# Fitting a nanobody to a *Tuwongella immobilis* protein

Let's begin with the surface our nanobody covers: a patch of beta strands, rich in nonpolar side chains and bordered by loops carrying prolines and acidic residues. It belongs to a carboxypeptidase regulatory-like domain-containing protein from *Tuwongella immobilis*.

Here is the target: MTRLTAVMLVLVGTLVGCEGKPEMRSEPKPIQGKVSLASGKAPKGVTLSLQPMDNGVPVGMKVGADGSFSGQAIPGKYMFFFTVPEDAKGADRSAAMEGIKLIPEAYRSPKEANVVDVKSGSDIAIEVK

And here is our starting binder: QVQLQESGGGLVQAGGSLRLSCAASGSIRSPLLSGWYRQAPGKQRELLASISSNDDEYYADSVKDRFTISRDNAKNTVYLQINSLKPEDTAVYYCNSMTELADGVLEGYWGQGTQVTVSS

Predicted structure:
């Protein structure tokens, strides 16, 4: 008679609850998209800022002349808003200061009304009304 | 490199208060965005509050009457005042920040967390 003993009891591995470093849920993935303003102008030079609602890492990306942006982010839900980096210099600062004037104040800070679902593989549409 | 360290957690009775601190060190510029999150065992991490470089504040509905975020740029520190604590607030509390590095790159960081335990 062969007794089969399951040794998998050792795998009760209670590794959950590690307090040290927050565990990343997944790797950042390439993302891209476009910002559209009601005016039809692009807010060139501003930073699109993404505050993760749960799992991501905060992300900032500069908005291009055609309203495009690209970078890397962990997919998920983010509050979006627009900023000018405090240390912008010279022509970059001038461009960002002009671009931010196109952005309504409601989009210059994190707000639950302004959420985007970030996904890899498809363009992200950010509409600023 | 930026490093974030939370402090101020601990054991507190229901109805009590704590002030959590998130201190940044290293060569940093003012953060564009800072946030406080919590994660209870077996649950997903949730955003509680955030503060922008313009001092605009966000609060989750679950905590907006009890929690207050603030910052002190001179100390590179972000605070979360957590009042009227309930056993359901027991969790590890994490901060994060997004800042511009010296080379102009925008980068986000997480702290290591501080435990808050609320006893009934």
């Amino acid at each position: 008679m062969t007794r089969l003993t399951a040794v998998m009891l050792v795998l009760v591995g209670t590794l959950v609850g590690c307090e040290g470093k927050p565990e990343m849920r997944s790797e950042p993935k390439p993302i891209q998209g476009k910002v559209s303003l009601a005016s039809g102008k692009a807010p060139k030079g501003v930073t699109l800022s993404l505050q993760p609602m749960d799992n991501g890492v905060p992300v900032g990306m500069k908005v291009g002349a055609d309203g495009s942006f690209s970078g890397q982010a962990i997919p998920g839900k983010y509050m979006f808003f627009f900023t000018v980096p405090e240390d912008a210099k010279g022509a970059d600062r001038s461009a960002a200061m002009e671009g931010i004037k196109l952005i309504p104040e409601a989009y210059r800070s994190p707000k639950e009304a302004n959420v985007v679902d970030v996904k890899s593989g498809s363009d992200i549409a950010i509409e600023v009304k | 490199q930026v490093q974030l360290q939370e402090s101020g957690g601990g054991l507190v009775q229901a109805g009590g208060s704590l002030r959590l601190s998130c201190a940044a060190s290293g060569s940093i510029r003012s953060p564009l965005l800072s946030g406080w999150y919590r994660q209870a065992p077996g649950k997903q991490r949730e955003l509680l509050a955030s503060i922008s470089s313009n001092d605009d504040e966000y609060y989750a509905d679950s905590v907006k009457d009890r929690f207050t975020i603030s910052r002190d740029n001179a100390k590179n520190t972000v605070y979360l005042q957590i009042n009227s604590l309930k056993p359901e607030d027991t969790a590890v509390y994490y901060c994060n920040s997004m800042t511009e590095l010296a080379d102009g790159v925008l980068e986000g960081y997480w702290g290591q967390g501080t435990q808050v335990t609320v006893s009934s």

Numbering is sequential along each chain, with no antibody scheme. All structures and outcomes are computed rather than measured, so they may be mistaken.

## Trial 1: Y58N

In the binder's CDR2, Tyr58 lies against target Met79, Pro110 and Glu112, hydrogen-bonding to the last. On this prediction, Y58N would make binding weaker. No reliable pose emerges, but asparagine is probably too small to replace the ring.

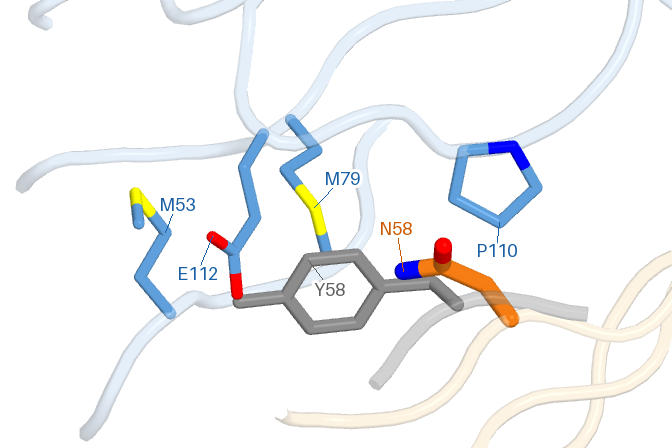
Y58N, with the old side chain gray, the new one orange, and target Met79, Pro110 and Glu112 blue. In every panel, a dashed line is a polar contact in that particular model; a bond that most other predictions lack is treated as absent in the text.

## Trial 2: Y58N+E100I

Now the same mutation joins one at CDR3's Glu100, which touches the similarly charged target Asp87. For this variant, predicted binding deteriorates sharply. The pose is uncertain, and removing a possible repulsion evidently fails to compensate for the tyrosine.

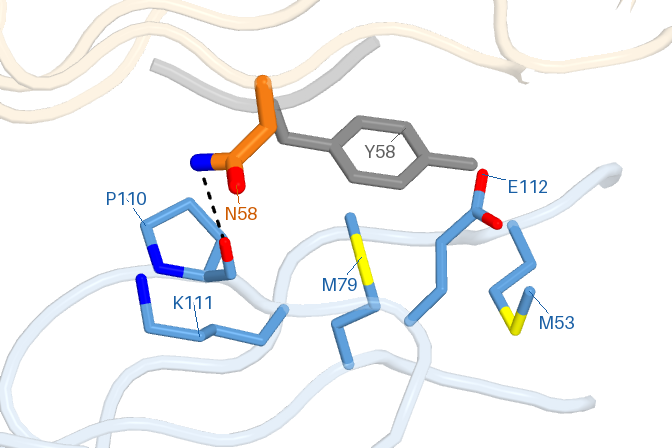
Y58N beside target Met79, Pro110 and Glu112.

## Trial 3: N96Y

Asn96, in CDR3, rests on target Pro58. The model suggests that N96Y leaves affinity lower than before. The tyrosine keeps that contact and hydrogen-bonds to target Gln51, but binder Tyr37 loses its bond to Gln51, as does binder Trp110 to target Gly56. Perhaps the ring crowds its neighbors.

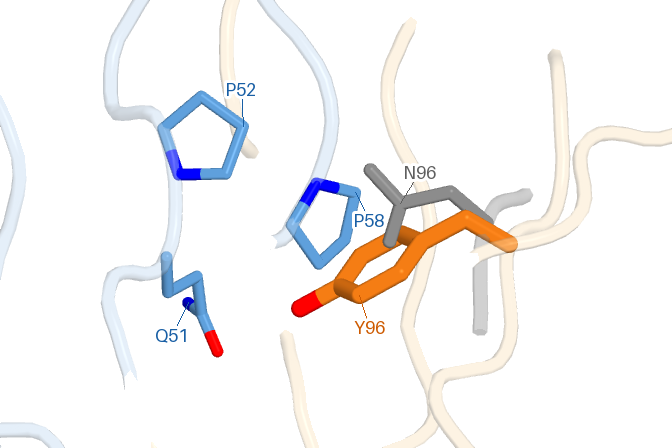
N96Y with target Gln51, Pro52 and Pro58.

## Trial 4: Y58K+S97N

We return to Tyr58, over target Met79, and also change CDR3's Ser97, which grazes target Pro58. Carrying Y58K+S97N, the binder is expected to attach much less firmly. We have no dependable pose, though lysine may be a poor substitute for a flat ring, even near a glutamate.

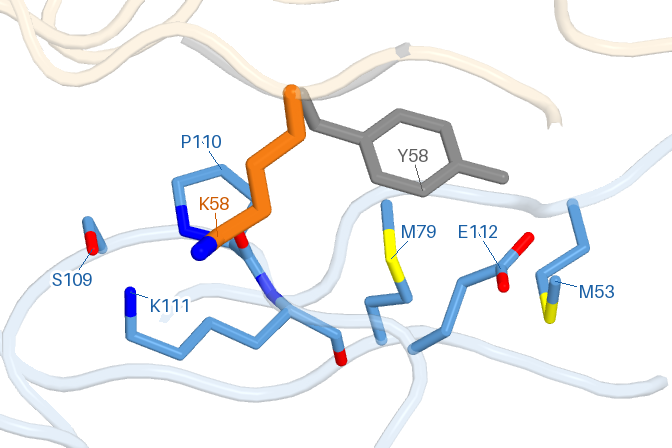
Y58K overlaid on the earlier pose, near target Met79, Pro110 and Glu112.

## Trial 5: S30N+M98Y

CDR1's Ser30 hydrogen-bonds to target Glu86, while CDR3's Met98 lies along target Pro58, Val59 and Gly60. On this prediction, S30N+M98Y would weaken binding. Asn30 keeps the bond, but Tyr98 retains only Pro58. The binder shifts, breaking the salt bridge from its Arg29 to target Asp87. Flexible methionine may follow this surface better.

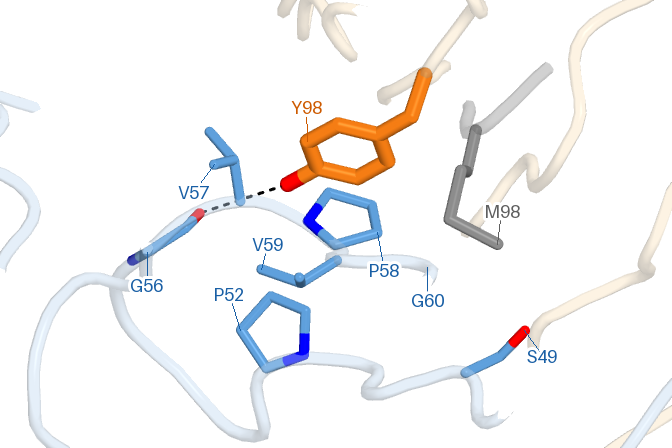
M98Y with target Pro58, Val59 and Gly60.

## Trial 6: N54D+Y58K

Both positions are in CDR2: Asn54 brushes target Arg108, and Tyr58 covers target Met79 and Pro110. For this variant, modelled binding deteriorates greatly. There is no trustworthy pose to explain it, but the missing tyrosine is again a suspect.

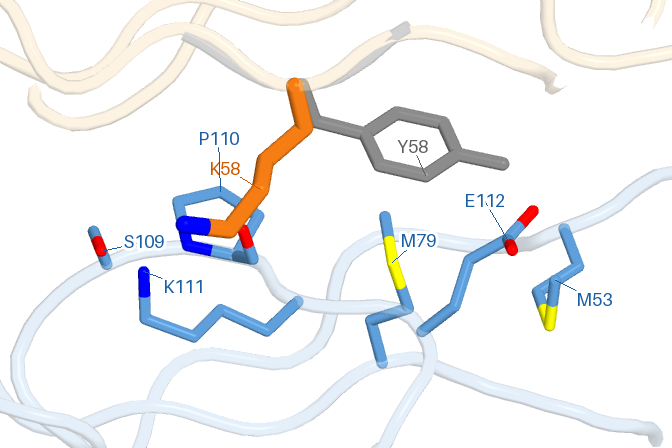
Y58K placed on the earlier pose, beside target Met79, Pro110 and Glu112.

## Trial 7: L33F+G108M

CDR1's Leu33 sits against target Gln51 and Phe81; CDR3's Gly108 just reaches target Val57 and Pro58. The model suggests that L33F+G108M leaves affinity far lower. Either larger side chain could crowd the interface, but without a settled pose we cannot tell.

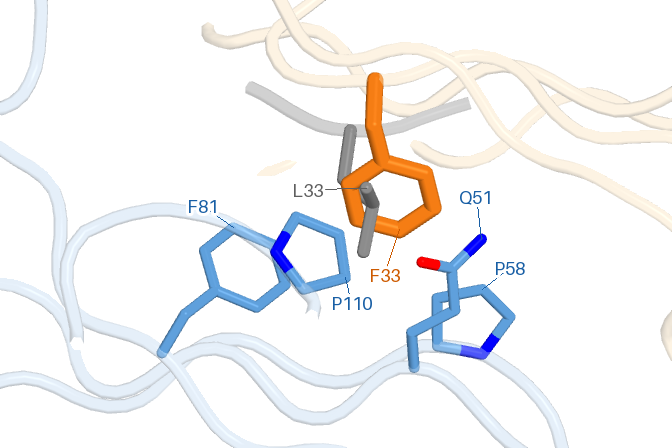
L33F among target Gln51, Pro58, Phe81 and Pro110.

## Trial 8: D56S

Asp56, in CDR2, leans on target Ser109. Carrying D56S, the binder is predicted to attach about as firmly. Serine scarcely reaches Ser109, so that contact seems to contribute little. We keep the aspartate.

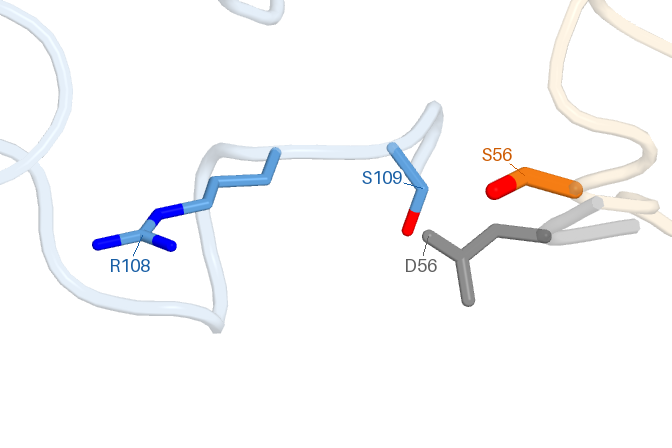
D56S beside target Arg108 and Ser109.

## Trial 9: Y58N+E100V

Here asparagine replaces Tyr58, by target Met79, and valine replaces Glu100, by target Asp87. On this prediction, the pair would make binding much weaker. The pose is unresolved, but the drop exceeds that of Y58N alone, suggesting that valine adds a cost in this setting.

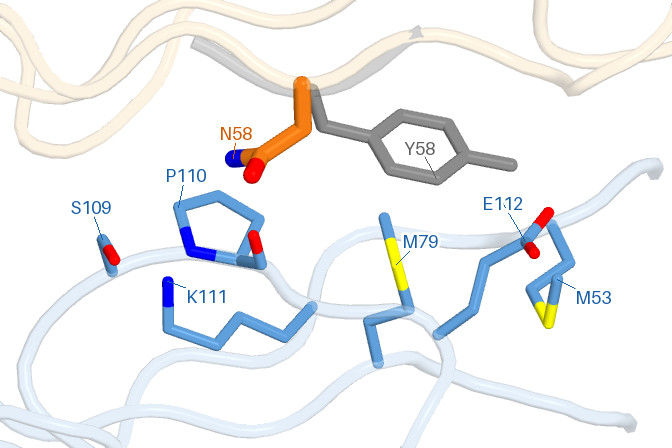
Y58N superimposed on the earlier pose, with target Met79, Pro110 and Glu112.

## Trial 10: L32F+L33M

In CDR1, Leu32 touches target Pro85, and Leu33 meets target Gln51 and Phe81. For L32F+L33M, computed binding deteriorates. Phe32 finds no steady partner and Met33 keeps only Phe81, so leucine's branched shape may matter as well as its hydrophobicity.

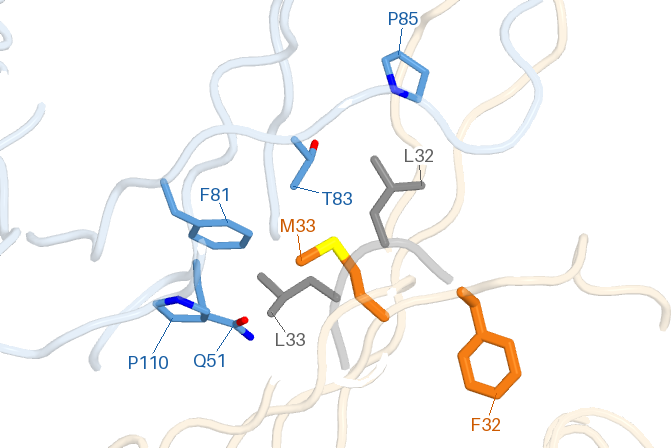
L32F+L33M with target Gln51, Phe81 and Pro85.

## Trial 11: N96F+G108S

Binder Asn96 contacts target Pro58, which binder Gly108 only skims. The model suggests that N96F+G108S leaves affinity much lower. No convincing pose appears, though the result echoes N96Y: a ring may not fit here.

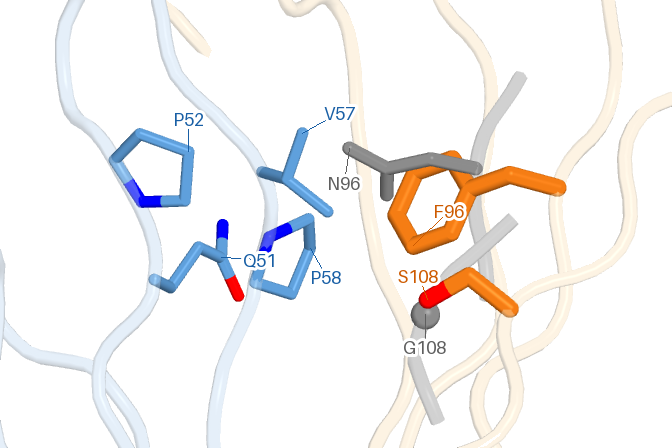
N96F+G108S near target Gln51, Val57 and Pro58.

## Trial 12: L106I+G108D

In CDR3, Leu106 lies on target Thr47 and Gly60, with Gly108 at the edge of target Val57 and Pro58. Carrying L106I+G108D, the binder is expected to attach far more firmly. This replaces the starting sequence as the best design so far.

Ile106 now runs along target Pro58, Val59 and Gly60, and Asp108 rests on Pro58. The binder shifts, bringing its Leu32 onto target Phe81 and Thr83 and its Leu33 onto target Pro110. This packing plausibly outweighs losses such as the bond from binder Tyr37 to target Gln51, but we cannot credit either mutation separately.

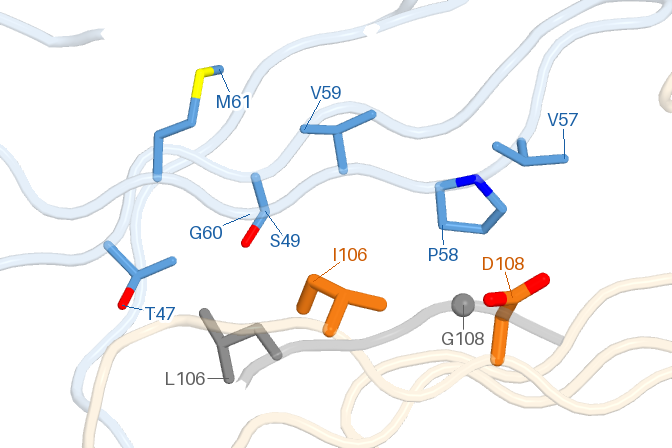
L106I+G108D with target Thr47, Pro58, Val59 and Gly60.

## Trial 13: G104A

On that new background, CDR3's Gly104 lightly touches target Thr47, Gly60, Met61 and Pro85. On this prediction, G104A would make little difference to binding. Alanine settles against target Thr47, Met61 and Lys62, while binder Ala102 loses its packing against target Asp87. These changes may cancel, and the glycine stays.

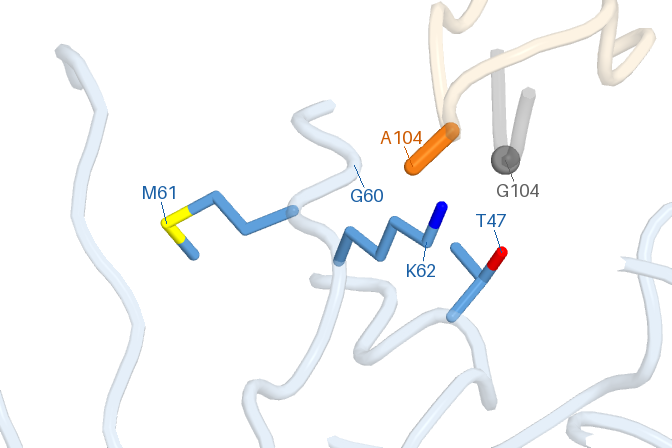
G104A beside target Thr47, Met61 and Lys62.

## Trial 14: D56T+D108I

Binder Asp56 now hydrogen-bonds to target Ser109, and binder Asp108 touches target Pro58. For D56T+D108I, predicted binding deteriorates sharply. Both replacements still touch those partners, but the hydrogen bond goes, and a shift undoes the CDR1 packing gained in trial 12. Since D56S was tolerated earlier, we might suspect D108I, though it is untested alone.

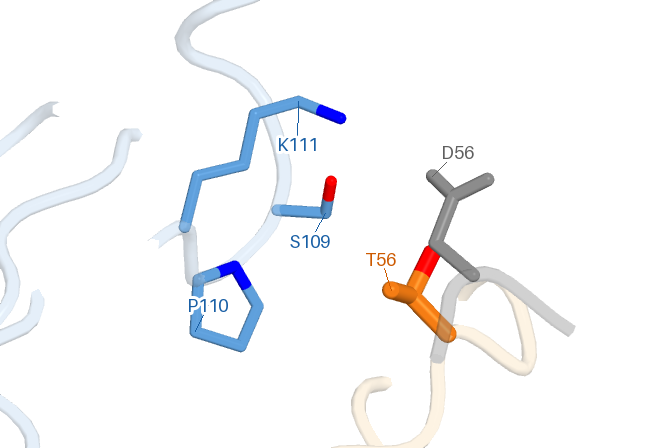
D56T with target Ser109, Pro110 and Lys111.

## Trial 15: D56R+G104I

Next we change Asp56, bonded to target Ser109, and Gly104, just within reach of target Met61. The model suggests that D56R+G104I leaves affinity far lower. Yet Arg56 forms a salt bridge with target Glu105, and Ile104 meets target Met61 and Lys62. The pose moves and binder Met98 leaves target Gln51, but the contacts hardly explain so large a drop.

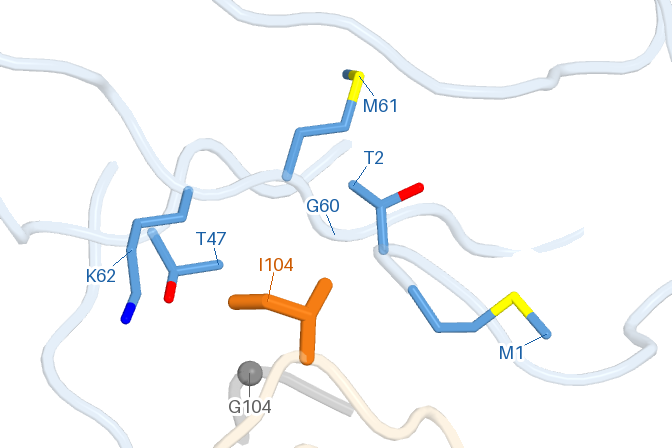
G104I near target Thr47, Met61 and Lys62.

## Trial 16: D56G+A102I

Asp56, the partner of target Ser109, changes alongside CDR3's Ala102, which touches target Asp87 and bonds to it through the backbone. Carrying D56G+A102I, the binder is predicted to attach with similar firmness. Both contacts fade and the pose shifts. Binder Leu32 moves to target Pro85 and binder Leu33 to target Pro58, perhaps compensating. Neither mutation is kept.

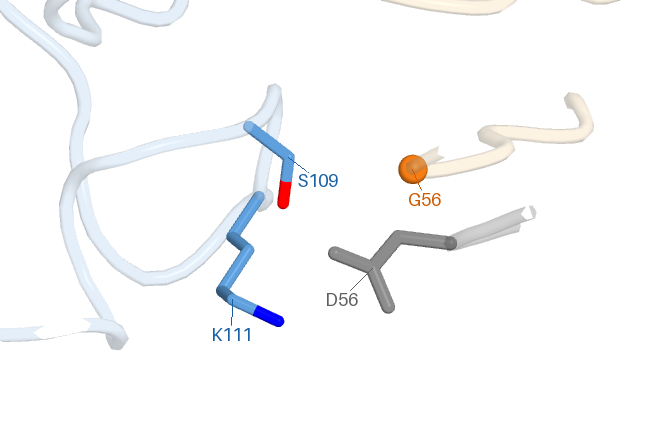
D56G beside target Ser109 and Lys111.

## Trial 17: E100V

In the best design so far, Glu100 hydrogen-bonds to target Thr47 and Thr83 and touches Pro85. On this prediction, E100V would make binding stronger, and we keep it. Valine rests on Thr47 and forms a backbone-to-backbone hydrogen bond with target Glu86. Binder Thr99 and Leu101 settle onto target Glu86 and Asp87, although binder Arg29 loses its salt bridge.

Removing a negative charge may let CDR3 nestle against this acidic loop. Notice that the same mutation gave no benefit in trial 9, with Tyr58 missing and before L106I+G108D. Context appears to matter.

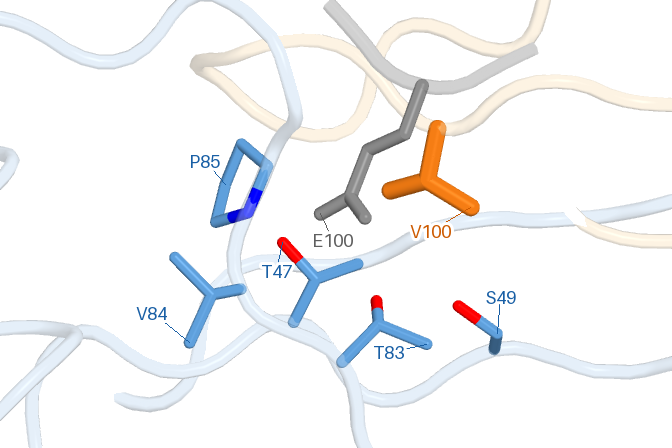
E100V with target Thr47, Thr83 and Pro85.

## What this target asks of a binder

The best design overall carries E100V+L106I+G108D and is predicted to bind far better than the start, in a confidently modelled complex.

Here is its sequence: QVQLQESGGGLVQAGGSLRLSCAASGSIRSPLLSGWYRQAPGKQRELLASISSNDDEYYADSVKDRFTISRDNAKNTVYLQINSLKPEDTAVYYCNSMTVLADGVIEDYWGQGTQVTVSS

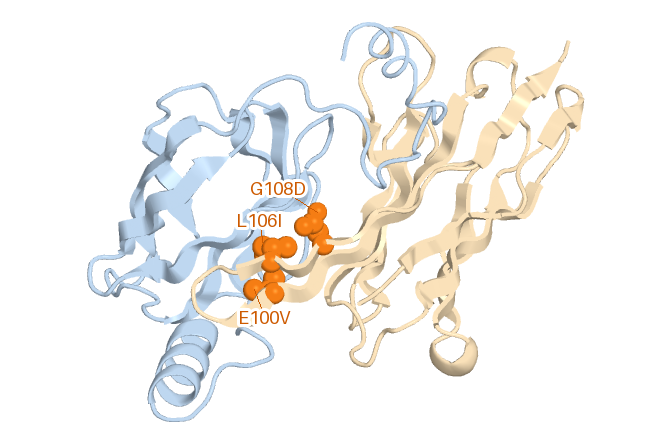
The final complex, with the target pale blue, the binder pale orange and the E100V+L106I+G108D side chains as orange spheres.

So what do the predictions favor? In CDR3, they favor uncharged Val100 beside the acidic loop, and Ile106 along target Pro58 to Gly60, paired with Asp108, which in the final model forms a salt bridge with target Lys21. They favor keeping aromatic Tyr58 over target Met79, branched Leu32 and Leu33 around target Phe81, and probably flexible Met98 on target Pro58. Framework residues Tyr37, Arg45 and Leu47 also hydrogen-bond to the target's backbone, though no trial tests them.

The predictions argue against removing binder Tyr58, against a ring at binder position 96 and, less certainly because those mutations came in pairs, against rings at 32, 33 and 98. On this surface, they favor modest side chains that fit closely over added bulk.